# Exploring a minibinder for ribosomal protein bL21

The target is large ribosomal subunit protein bL21, from the Terrabacteria group.

Target sequence: MYAIVKTGGKQYKVAEGDLVKVEKIEGEPGTAVSLSPVLVVDGSTVTSDVDNISVAAEIVEQTKGPKIRIRKFKNKTGYQKRQGHRQPLTVLKITGIK

Starting binder sequence: GPEFDMEAAVAELKPELDDPRLREILEEISVDAILMYEAAGPEDPDIGDKIVDALLKKAKEKGLSEKDAKKLRKMIMKVLDKYKDWLEENQ

Predicted structure:
């Protein structure tokens, strides 16, 4: 069983026990956070009826990703701005999907 | 790196819909479906169909007619198939 969660405008596949790097979430290591599921996949069953489902996580580390190109326009091509930006990331431990 | 042009893919299909509400649903579900498909990964070859069916089930519970859902399903699957083709060409 896994969920897809939405945080920081991005979506991530998560299962209990996973370490996941996400867009920065404020907090010190050890801080409990709750993630917003948008989909749950349990075997062959796929549901978006997730309003009563909670995804629990704990902050493990605050870190930075590799250098990336930064887009200025949503869902458009033809414009890219290259910078030496390392995106702030948070490493989460997924503690449960209930 | 190059990105998939979601707006263009949806815009190609919008003229087939006269209803502005259906055009918004097409765009919204197509975006959600692609993002969920990308996050889910390739393990289940039917995951795209299952995602689109789950999203349309929720839309039908909110008042989308069965007739409109069938029409939108075909269009959303076309957008998802373009994304899959883009992935193969850019991966």
């Amino acid at each position: 069983m896994y969920a897809i969660v939405k945080t920081g405008g991005k979506q991530y596949k998560v299962a209990e026990g996973d370490l996941v790097k996400v867009e920065k979430i404020e907090g010190e290591p050890g801080t409990a956070v709750s993630l917003s599921p948008v989909l749950v996949v349990d075997g062959s069953t796929v549901t978006s009826d997730v309003d009563n489902i909670s995804v629990a996580a704990e902050i493990v580390e605050q870190t930075k990703g590799p250098k990336i190109r930064i887009r200025k326009f949503k869902n458009k091509t033809g414009y890219q701005k290259r910078q030496g930006h390392r995106q702030p990331l948070t490493v989460l431990k997924i503690t449960g999907i209930k | 790196g190059p990105e998939f042009d979601m707006e263009a893919a949806v815009a190609e299909l919008k003229p087939e819909l006269d209803d502005p509400r259906l055009r918004e649903i097409l765009e919204e579900i197509s975006v959600d479906a692609i993002l969920m498909y990308e996050a889910a990964g390739p393990e289940d070859p039917d995951i795209g169909d299952k995602i689109v069916d789950a999203l349309l089930k929720k839309a039908k519970e909110k008042g989308l007619s069965e007739k409109d859902a069938k029409k939108l399903r075909k269009m959303i699957m076309k957008v998802l198939d373009k994304y899959k083709d883009w992935l193969e060409e850019n991966q």

All structures and outcomes here are computed predictions, and experiments might tell a different story.

## 1. What do L35Q and K58Q do to the starting binder?

Result: The design ranks higher and becomes the baseline, with both swaps kept.

On binder helix 2, Leu35 rests against target Gln11, whereas Gln35 hydrogen-bonds to it. In a binder loop, Lys58 only grazes target Ser48 and Asp51, while Gln58 nestles against Ser48 and hydrogen-bonds there. Amides can both donate and accept hydrogen bonds, which plausibly suits these polar partners, though either swap could drive the gain. Elsewhere, binder Glu43 gains a salt bridge to target Lys13, and binder Met36 loses contact with target Ile4.

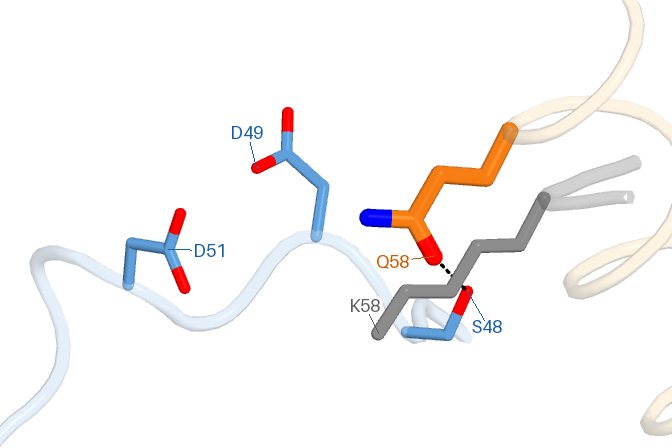
K58Q beside target Ser48, Asp49 and Asp51, with the old side chain gray, the new one orange and target residues blue. These views use one predicted model apiece and draw its polar contacts as dashes; the description keeps to bonds found in a majority of the models.

## 2. How does the binder respond to A39D and E61H?

Result: It ranks far lower than the baseline.

Binder Ala39, on helix 2, sits against target Ile4 and Gln11, and binder Glu61 lies near the similarly negative target Asp49. The new design has no reliable placement on the target. Pressing aspartate's charge against hydrophobic Ile4 may cost more than any repulsion that histidine relieves.

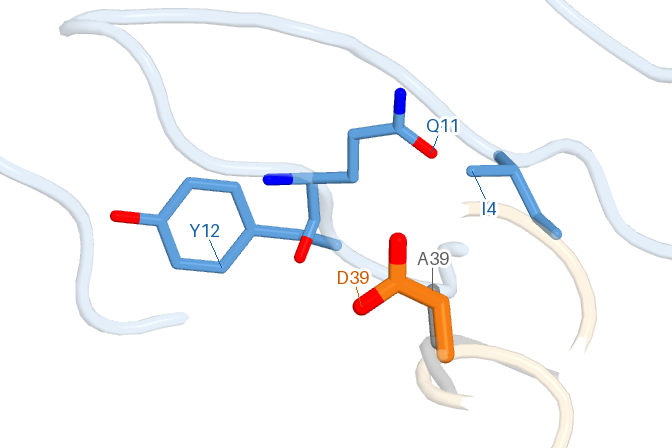
A39D overlaid on the baseline pose, with target Ile4, Gln11 and Tyr12.

## 3. What happens with E43D and I47F?

Result: This pair ranks much lower.

In the baseline, binder Glu43 pairs with target Lys13, and Ile47 on binder helix 3 skims target Tyr2, Val41 and Val46. The shorter aspartate might miss the lysine, or phenylalanine might crowd its neighbors, but the predicted complex is too uncertain to say.

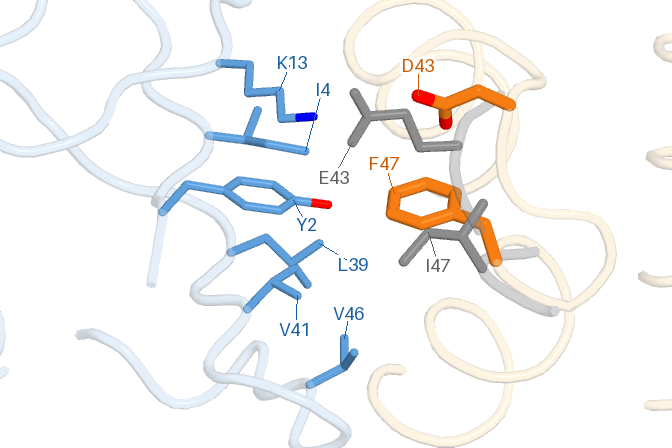
I47F and E43D on the baseline pose, near target Tyr2, Lys13, Val41 and Val46.

## 4. Where do A39E and I51W leave the design?

Result: It lands far lower in the ranking.

Binder Ala39 touches target Ile4 and Gln11, while Ile51 on binder helix 3 leans on target Leu39. The swaps bring a charge and a bulky ring to these contacts. Either could disrupt the fit, and no dependable pose emerges.

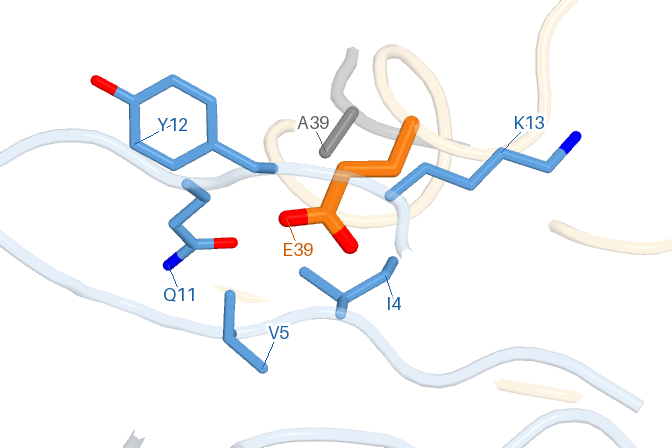
A39E superimposed on the baseline, with target Ile4, Gln11 and Lys13.

## 5. What is the effect of E43R and E61N?

Result: The design ranks lower.

Neither new loop residue keeps a consistent contact with the target. Binder Asn61 removes a negative charge near target Asp49, but binder Arg43 gives up the salt bridge to target Lys13, which is also positive. Losing that attraction is the likelier cause.

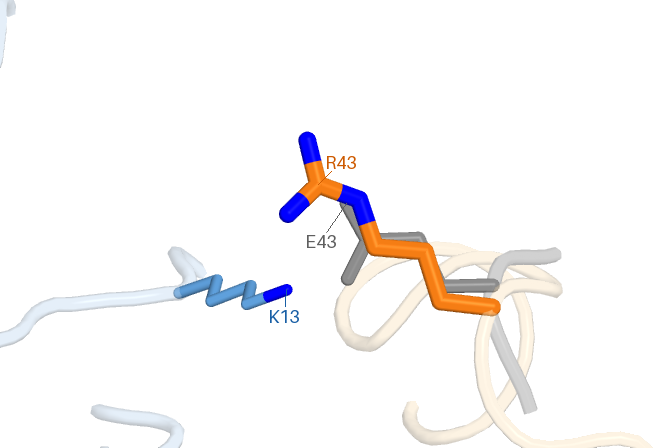
E43R shown with target Lys13.

## 6. How do K50M and Q58S fare?

Result: Together they rank far lower.

Lys50 on binder helix 3 lies against target Val46, and binder Gln58 hydrogen-bonds to target Ser48. Serine may be too short to keep that bond, while methionine removes a charge that interacts well with water. With the new binder's position unresolved, both explanations are guesses.

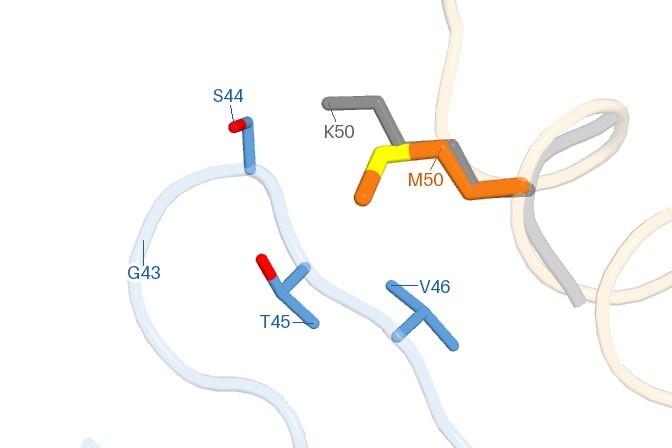
K50M placed on the baseline pose, beside target Ser44, Thr45 and Val46.

## 7. What comes of A39R and E43F?

Result: The ranking is much lower than the baseline's.

Arginine puts a long, charged chain where binder Ala39 meets target Ile4 and Gln11. Phenylalanine cannot reproduce binder Glu43's salt bridge to target Lys13. Crowding and lost attraction may both contribute, although there is no trustworthy structure to inspect.

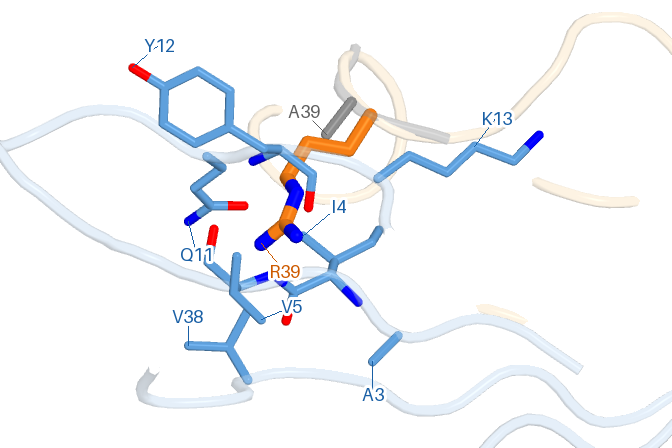
A39R overlaid on the baseline, among target Ile4, Gln11, Lys13 and Val38.

## 8. What if Q35L is paired with I51W?

Result: This design ranks far lower.

Restoring binder Leu35 removes the amide that bonds to target Gln11, and binder Trp51 adds bulk where isoleucine meets target Leu39. The binder cannot be placed with confidence. Since the starting design docks with Leu35, suspicion falls more on tryptophan.

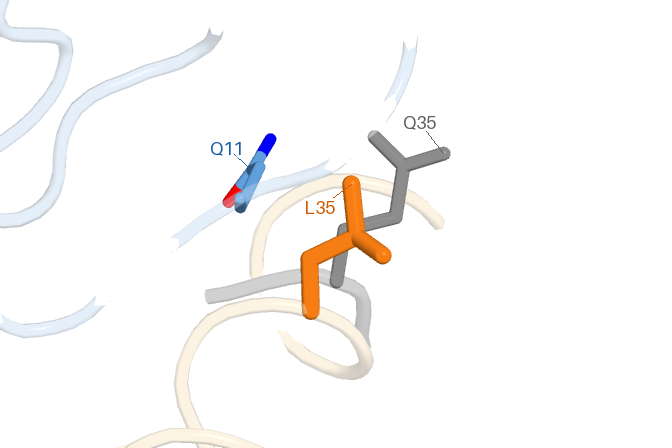
Q35L on the baseline pose, next to target Gln11.

## 9. How do the aromatic swaps A39Y and I51F compare?

Result: They rank much lower than the baseline.

Binder Ala39 fits against target Ile4 and Gln11, and binder Ile51 against target Leu39. With rings at both positions, the predicted arrangement becomes unreliable. Aromatics often suit hydrophobic surfaces, so the trouble here may be shape and space.

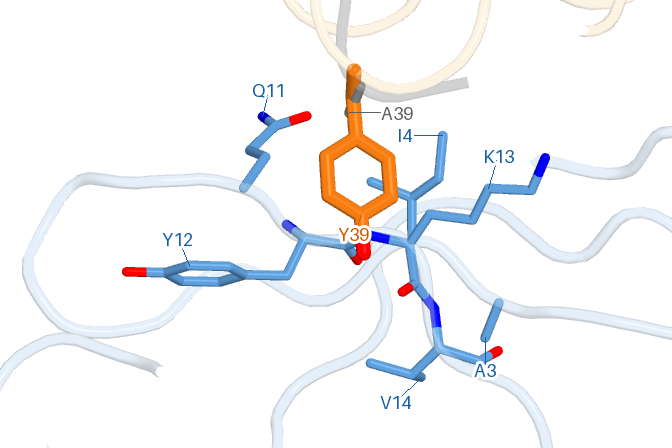
A39Y superimposed on the baseline, with target Ile4, Gln11, Tyr12 and Lys13.

## 10. What do Q58N and E61Y change?

Result: The design ranks higher, and both swaps carry into the new baseline.

Binder Gln58 already hydrogen-bonds to target Ser48, but the shorter Asn58 engages both its side chain and its backbone. Binder Tyr61 makes no lasting target contact, yet removes a negative charge near target Asp49. Binder Ala59 also gains a backbone hydrogen bond to Asp49, and binder Met36 again meets target Ile4. Better loop geometry, less repulsion or both could explain the rise.

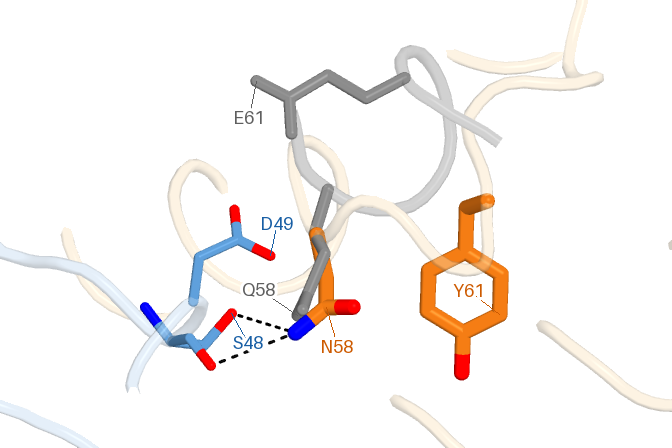
Q58N and E61Y beside target Ser48 and Asp49.

## 11. What follows from A40I and N58Y?

Result: The pair ranks far lower than the new baseline.

Ala40 on binder helix 2 makes a backbone hydrogen bond to target Lys13, and a branched side chain might obstruct that close approach. Tyrosine is also unlikely to mimic binder Asn58's bonds to target Ser48. The resulting pose is too doubtful to separate these possibilities.

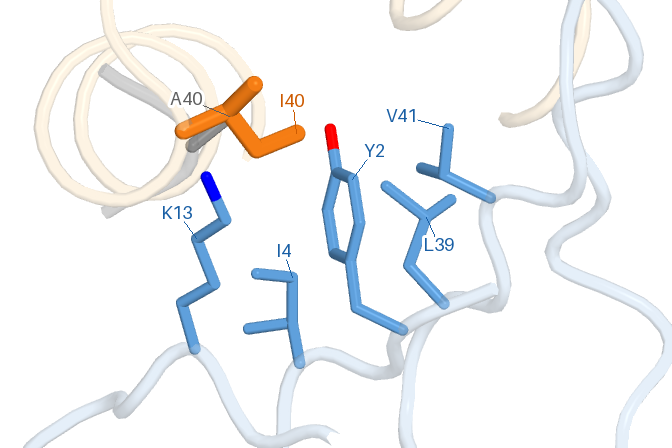
A40I among target Tyr2, Ile4, Lys13, Leu39 and Val41.

## 12. How does a design with I47L and N58M do?

Result: It ranks far lower.

Binder Leu47, like the isoleucine before it, only brushes the target. Binder Met58 touches target Ser48 without asparagine's hydrogen bonds. Although binder Ala40 picks up target Tyr2, binder Gln35, Met36 and Glu43 lose their respective interactions with target Gln11, Ile4 and Lys13. Such scattered losses suggest that the whole interface shifts.

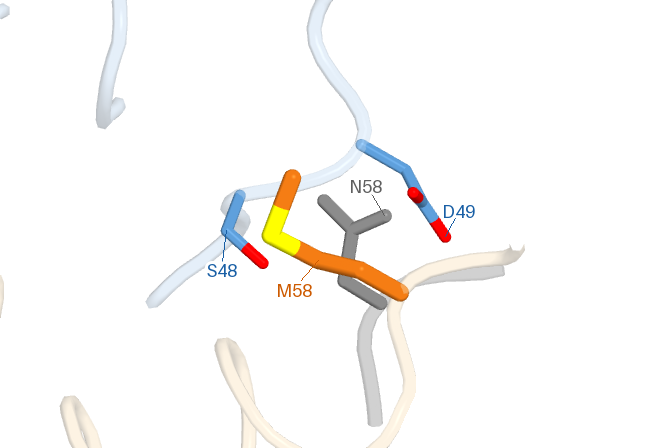
N58M next to target Ser48 and Asp49.

## 13. What about K50Y and I51K on helix 3?

Result: These swaps send the design much lower in the ranking.

Binder Lys50 and Ile51 cover target Val46 and Leu39, respectively, and the altered helix finds no convincing placement. Burying a lysine charge against leucine is probably unfavorable, though tyrosine's bulk may also matter.

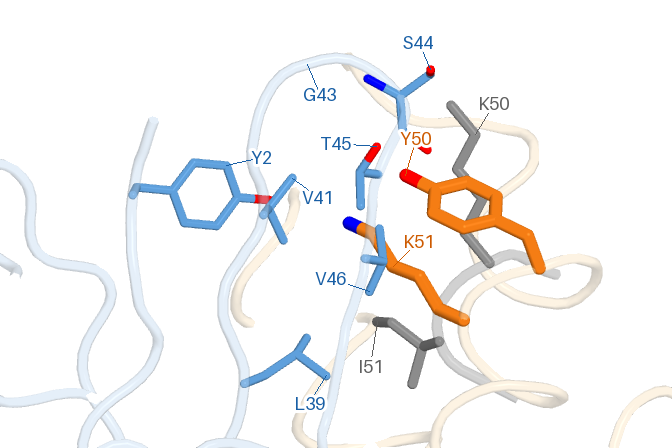
I51K and K50Y on the baseline pose, with target Leu39, Val41 and Val46.

## 14. Where does A39V with N58R rank?

Result: It ranks about level with the baseline, which stays in place.

Binder Val39 keeps alanine's contacts with target Ile4 and Gln11 and extends to Tyr12 and Lys13. Binder Arg58 still hydrogen-bonds to target Ser48, but no longer to its backbone. The polar links from binder Gln35, Glu43 and Ala59 also disappear. Extra packing may be offsetting those losses.

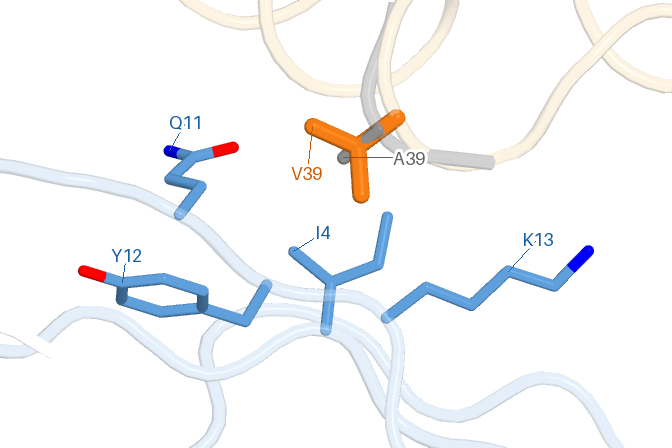
A39V with target Ile4, Gln11, Tyr12 and Lys13.

## 15. And how does M36Q fare with N58R?

Result: This combination ranks far lower.

On binder helix 2, Met36 spans target Ile4, Val38 and Leu39, whereas Gln36 misses Ile4. Binder Arg58 again bonds to target Ser48 without engaging its backbone. Binder Ala39 loses target Gln11, and the backbone bonds from binder Ala54 and Ala59 vanish. A polar amide probably suits this hydrophobic patch poorly, but N58R may carry a cost that A39V masks in design 14.

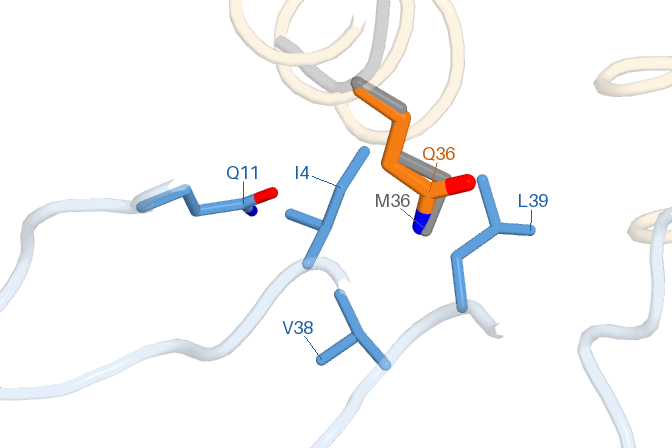
M36Q among target Ile4, Gln11, Val38 and Leu39.

## 16. What do the shorter side chains of Q35S and I51V do?

Result: The design ranks lower than the baseline.

Binder Ser35 only grazes target Gln11, where glutamine forms a hydrogen bond. Binder Val51 lightly touches target Leu39 and Val46, where isoleucine sits firmly on Leu39. Both swaps keep the general chemistry, so lost reach is a reasonable explanation.

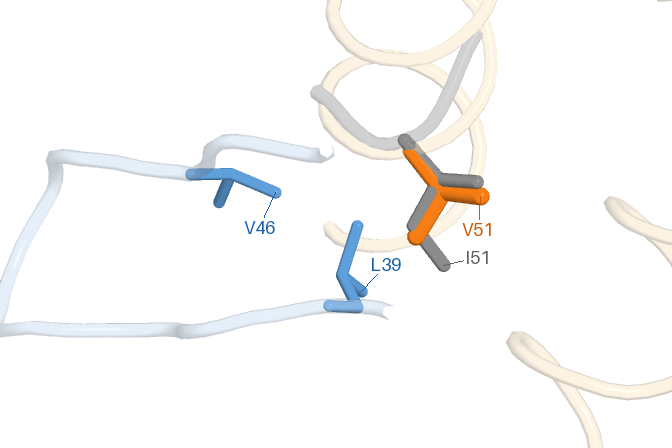
I51V beside target Leu39 and Val46.

## 17. How do Q35R and K50H play out?

Result: The ranking is essentially unchanged, and neither swap is kept.

Binder Arg35 trades the hydrogen bond to target Gln11 for a glancing contact. Binder His50 rests on target Val46, as lysine does, and binder Ile47 settles against target Val41. That added packing may compensate for the missing bond.

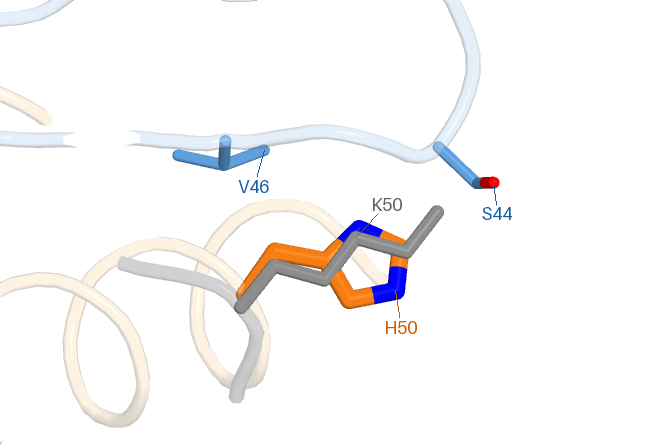
K50H near target Ser44 and Val46.

## 18. What happens when E43R joins A54L?

Result: The design ranks much lower.

Ala54 on binder helix 3 tucks against target Val46 and Thr47 and makes a backbone hydrogen bond to Ser48. Leucine may not fit there, and binder Arg43 forfeits the salt bridge to target Lys13. No clear binding pose remains. E43R accompanies a smaller drop in design 5, which hints at a cost from A54L, though the backgrounds differ.

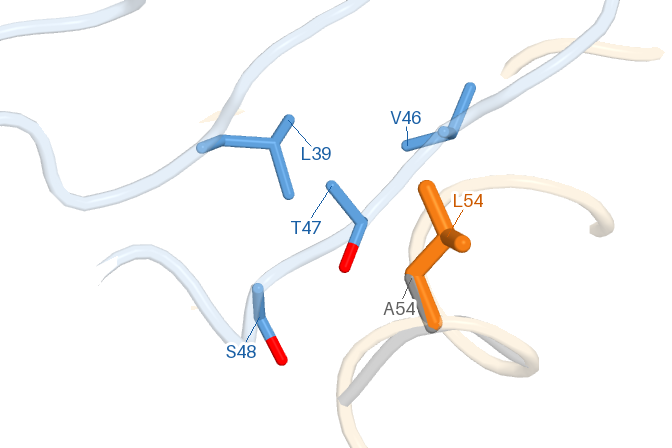
A54L overlaid on the baseline, with target Leu39, Val46, Thr47 and Ser48.

## 19. What is the outcome of A54K and K62E?

Result: This pair ranks far lower, leaving the baseline as it is.

The new complex is too uncertain to interpret. In the baseline, binder loop residue Lys62 has no stable target partner, while binder Ala54 sits close to target Val46, Thr47 and Ser48. Crowding by lysine therefore seems likelier, but the charge reversal at binder position 62 cannot be excluded.

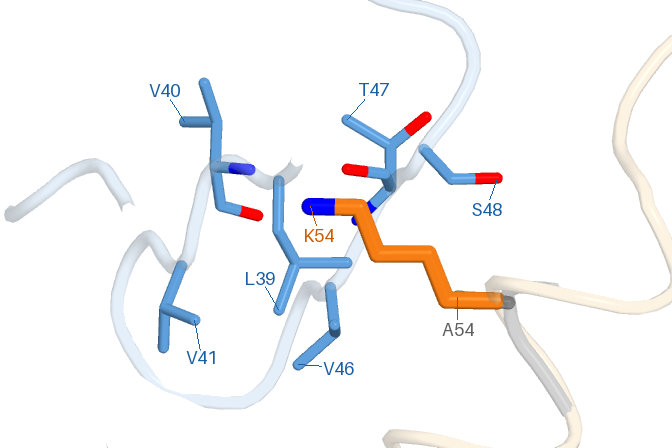
A54K on the baseline pose, among target Leu39, Val46, Thr47 and Ser48.

## What this target wants from a binder

Design 10 is the best overall. It carries L35Q, K58N and E61Y relative to the start, ranks far higher than that binder, and has a confidently predicted interface.

Final binder sequence: GPEFDMEAAVAELKPELDDPRLREILEEISVDAIQMYEAAGPEDPDIGDKIVDALLKNAKYKGLSEKDAKKLRKMIMKVLDKYKDWLEENQ

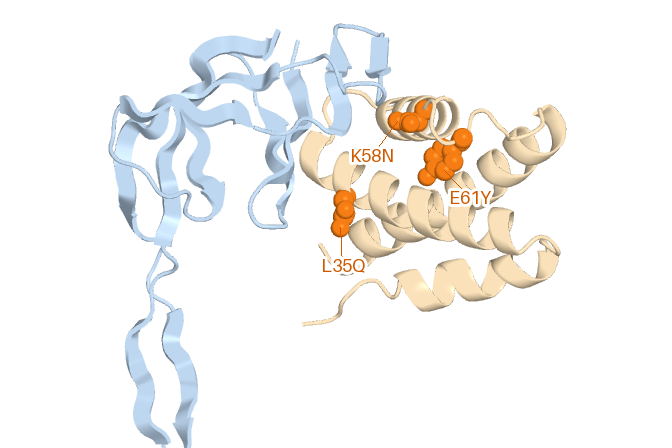
The final complex, with the target pale blue, the binder pale orange and side chains that differ from the start as orange spheres.

Because the swaps come in pairs, preferences at single positions are inferences. The predictions favor closely fitted hydrophobic side chains against the target's strands: binder Met36 across target Ile4, Val38 and Leu39, and binder Ile51 on Leu39. Binder position 50 needs to cover target Val46, which lysine and histidine both do. Small residues are favored at binder positions 39, 40 and 54, where the helices approach the target, though valine appears tolerable at 39.

Around that center, the predictions favor matched polar partners. Binder Asn58 bonds to the side chain and backbone of target Ser48, and binder Glu43 pairs with target Lys13. Binder Gln35 bonds to target Gln11, although some designs hold their rank without that bond. An uncharged binder residue at 61 accompanies the backbone bond from binder Ala59 to target Asp49.

For predicted affinity, the binder changes to avoid are charges or large rings at 39 and 51, extra bulk at 40 and 54, a polar residue at 36, and replacement of Glu43. Designs with serine, methionine or tyrosine at 58 also rank far lower, so a compact amide is the best-supported choice there.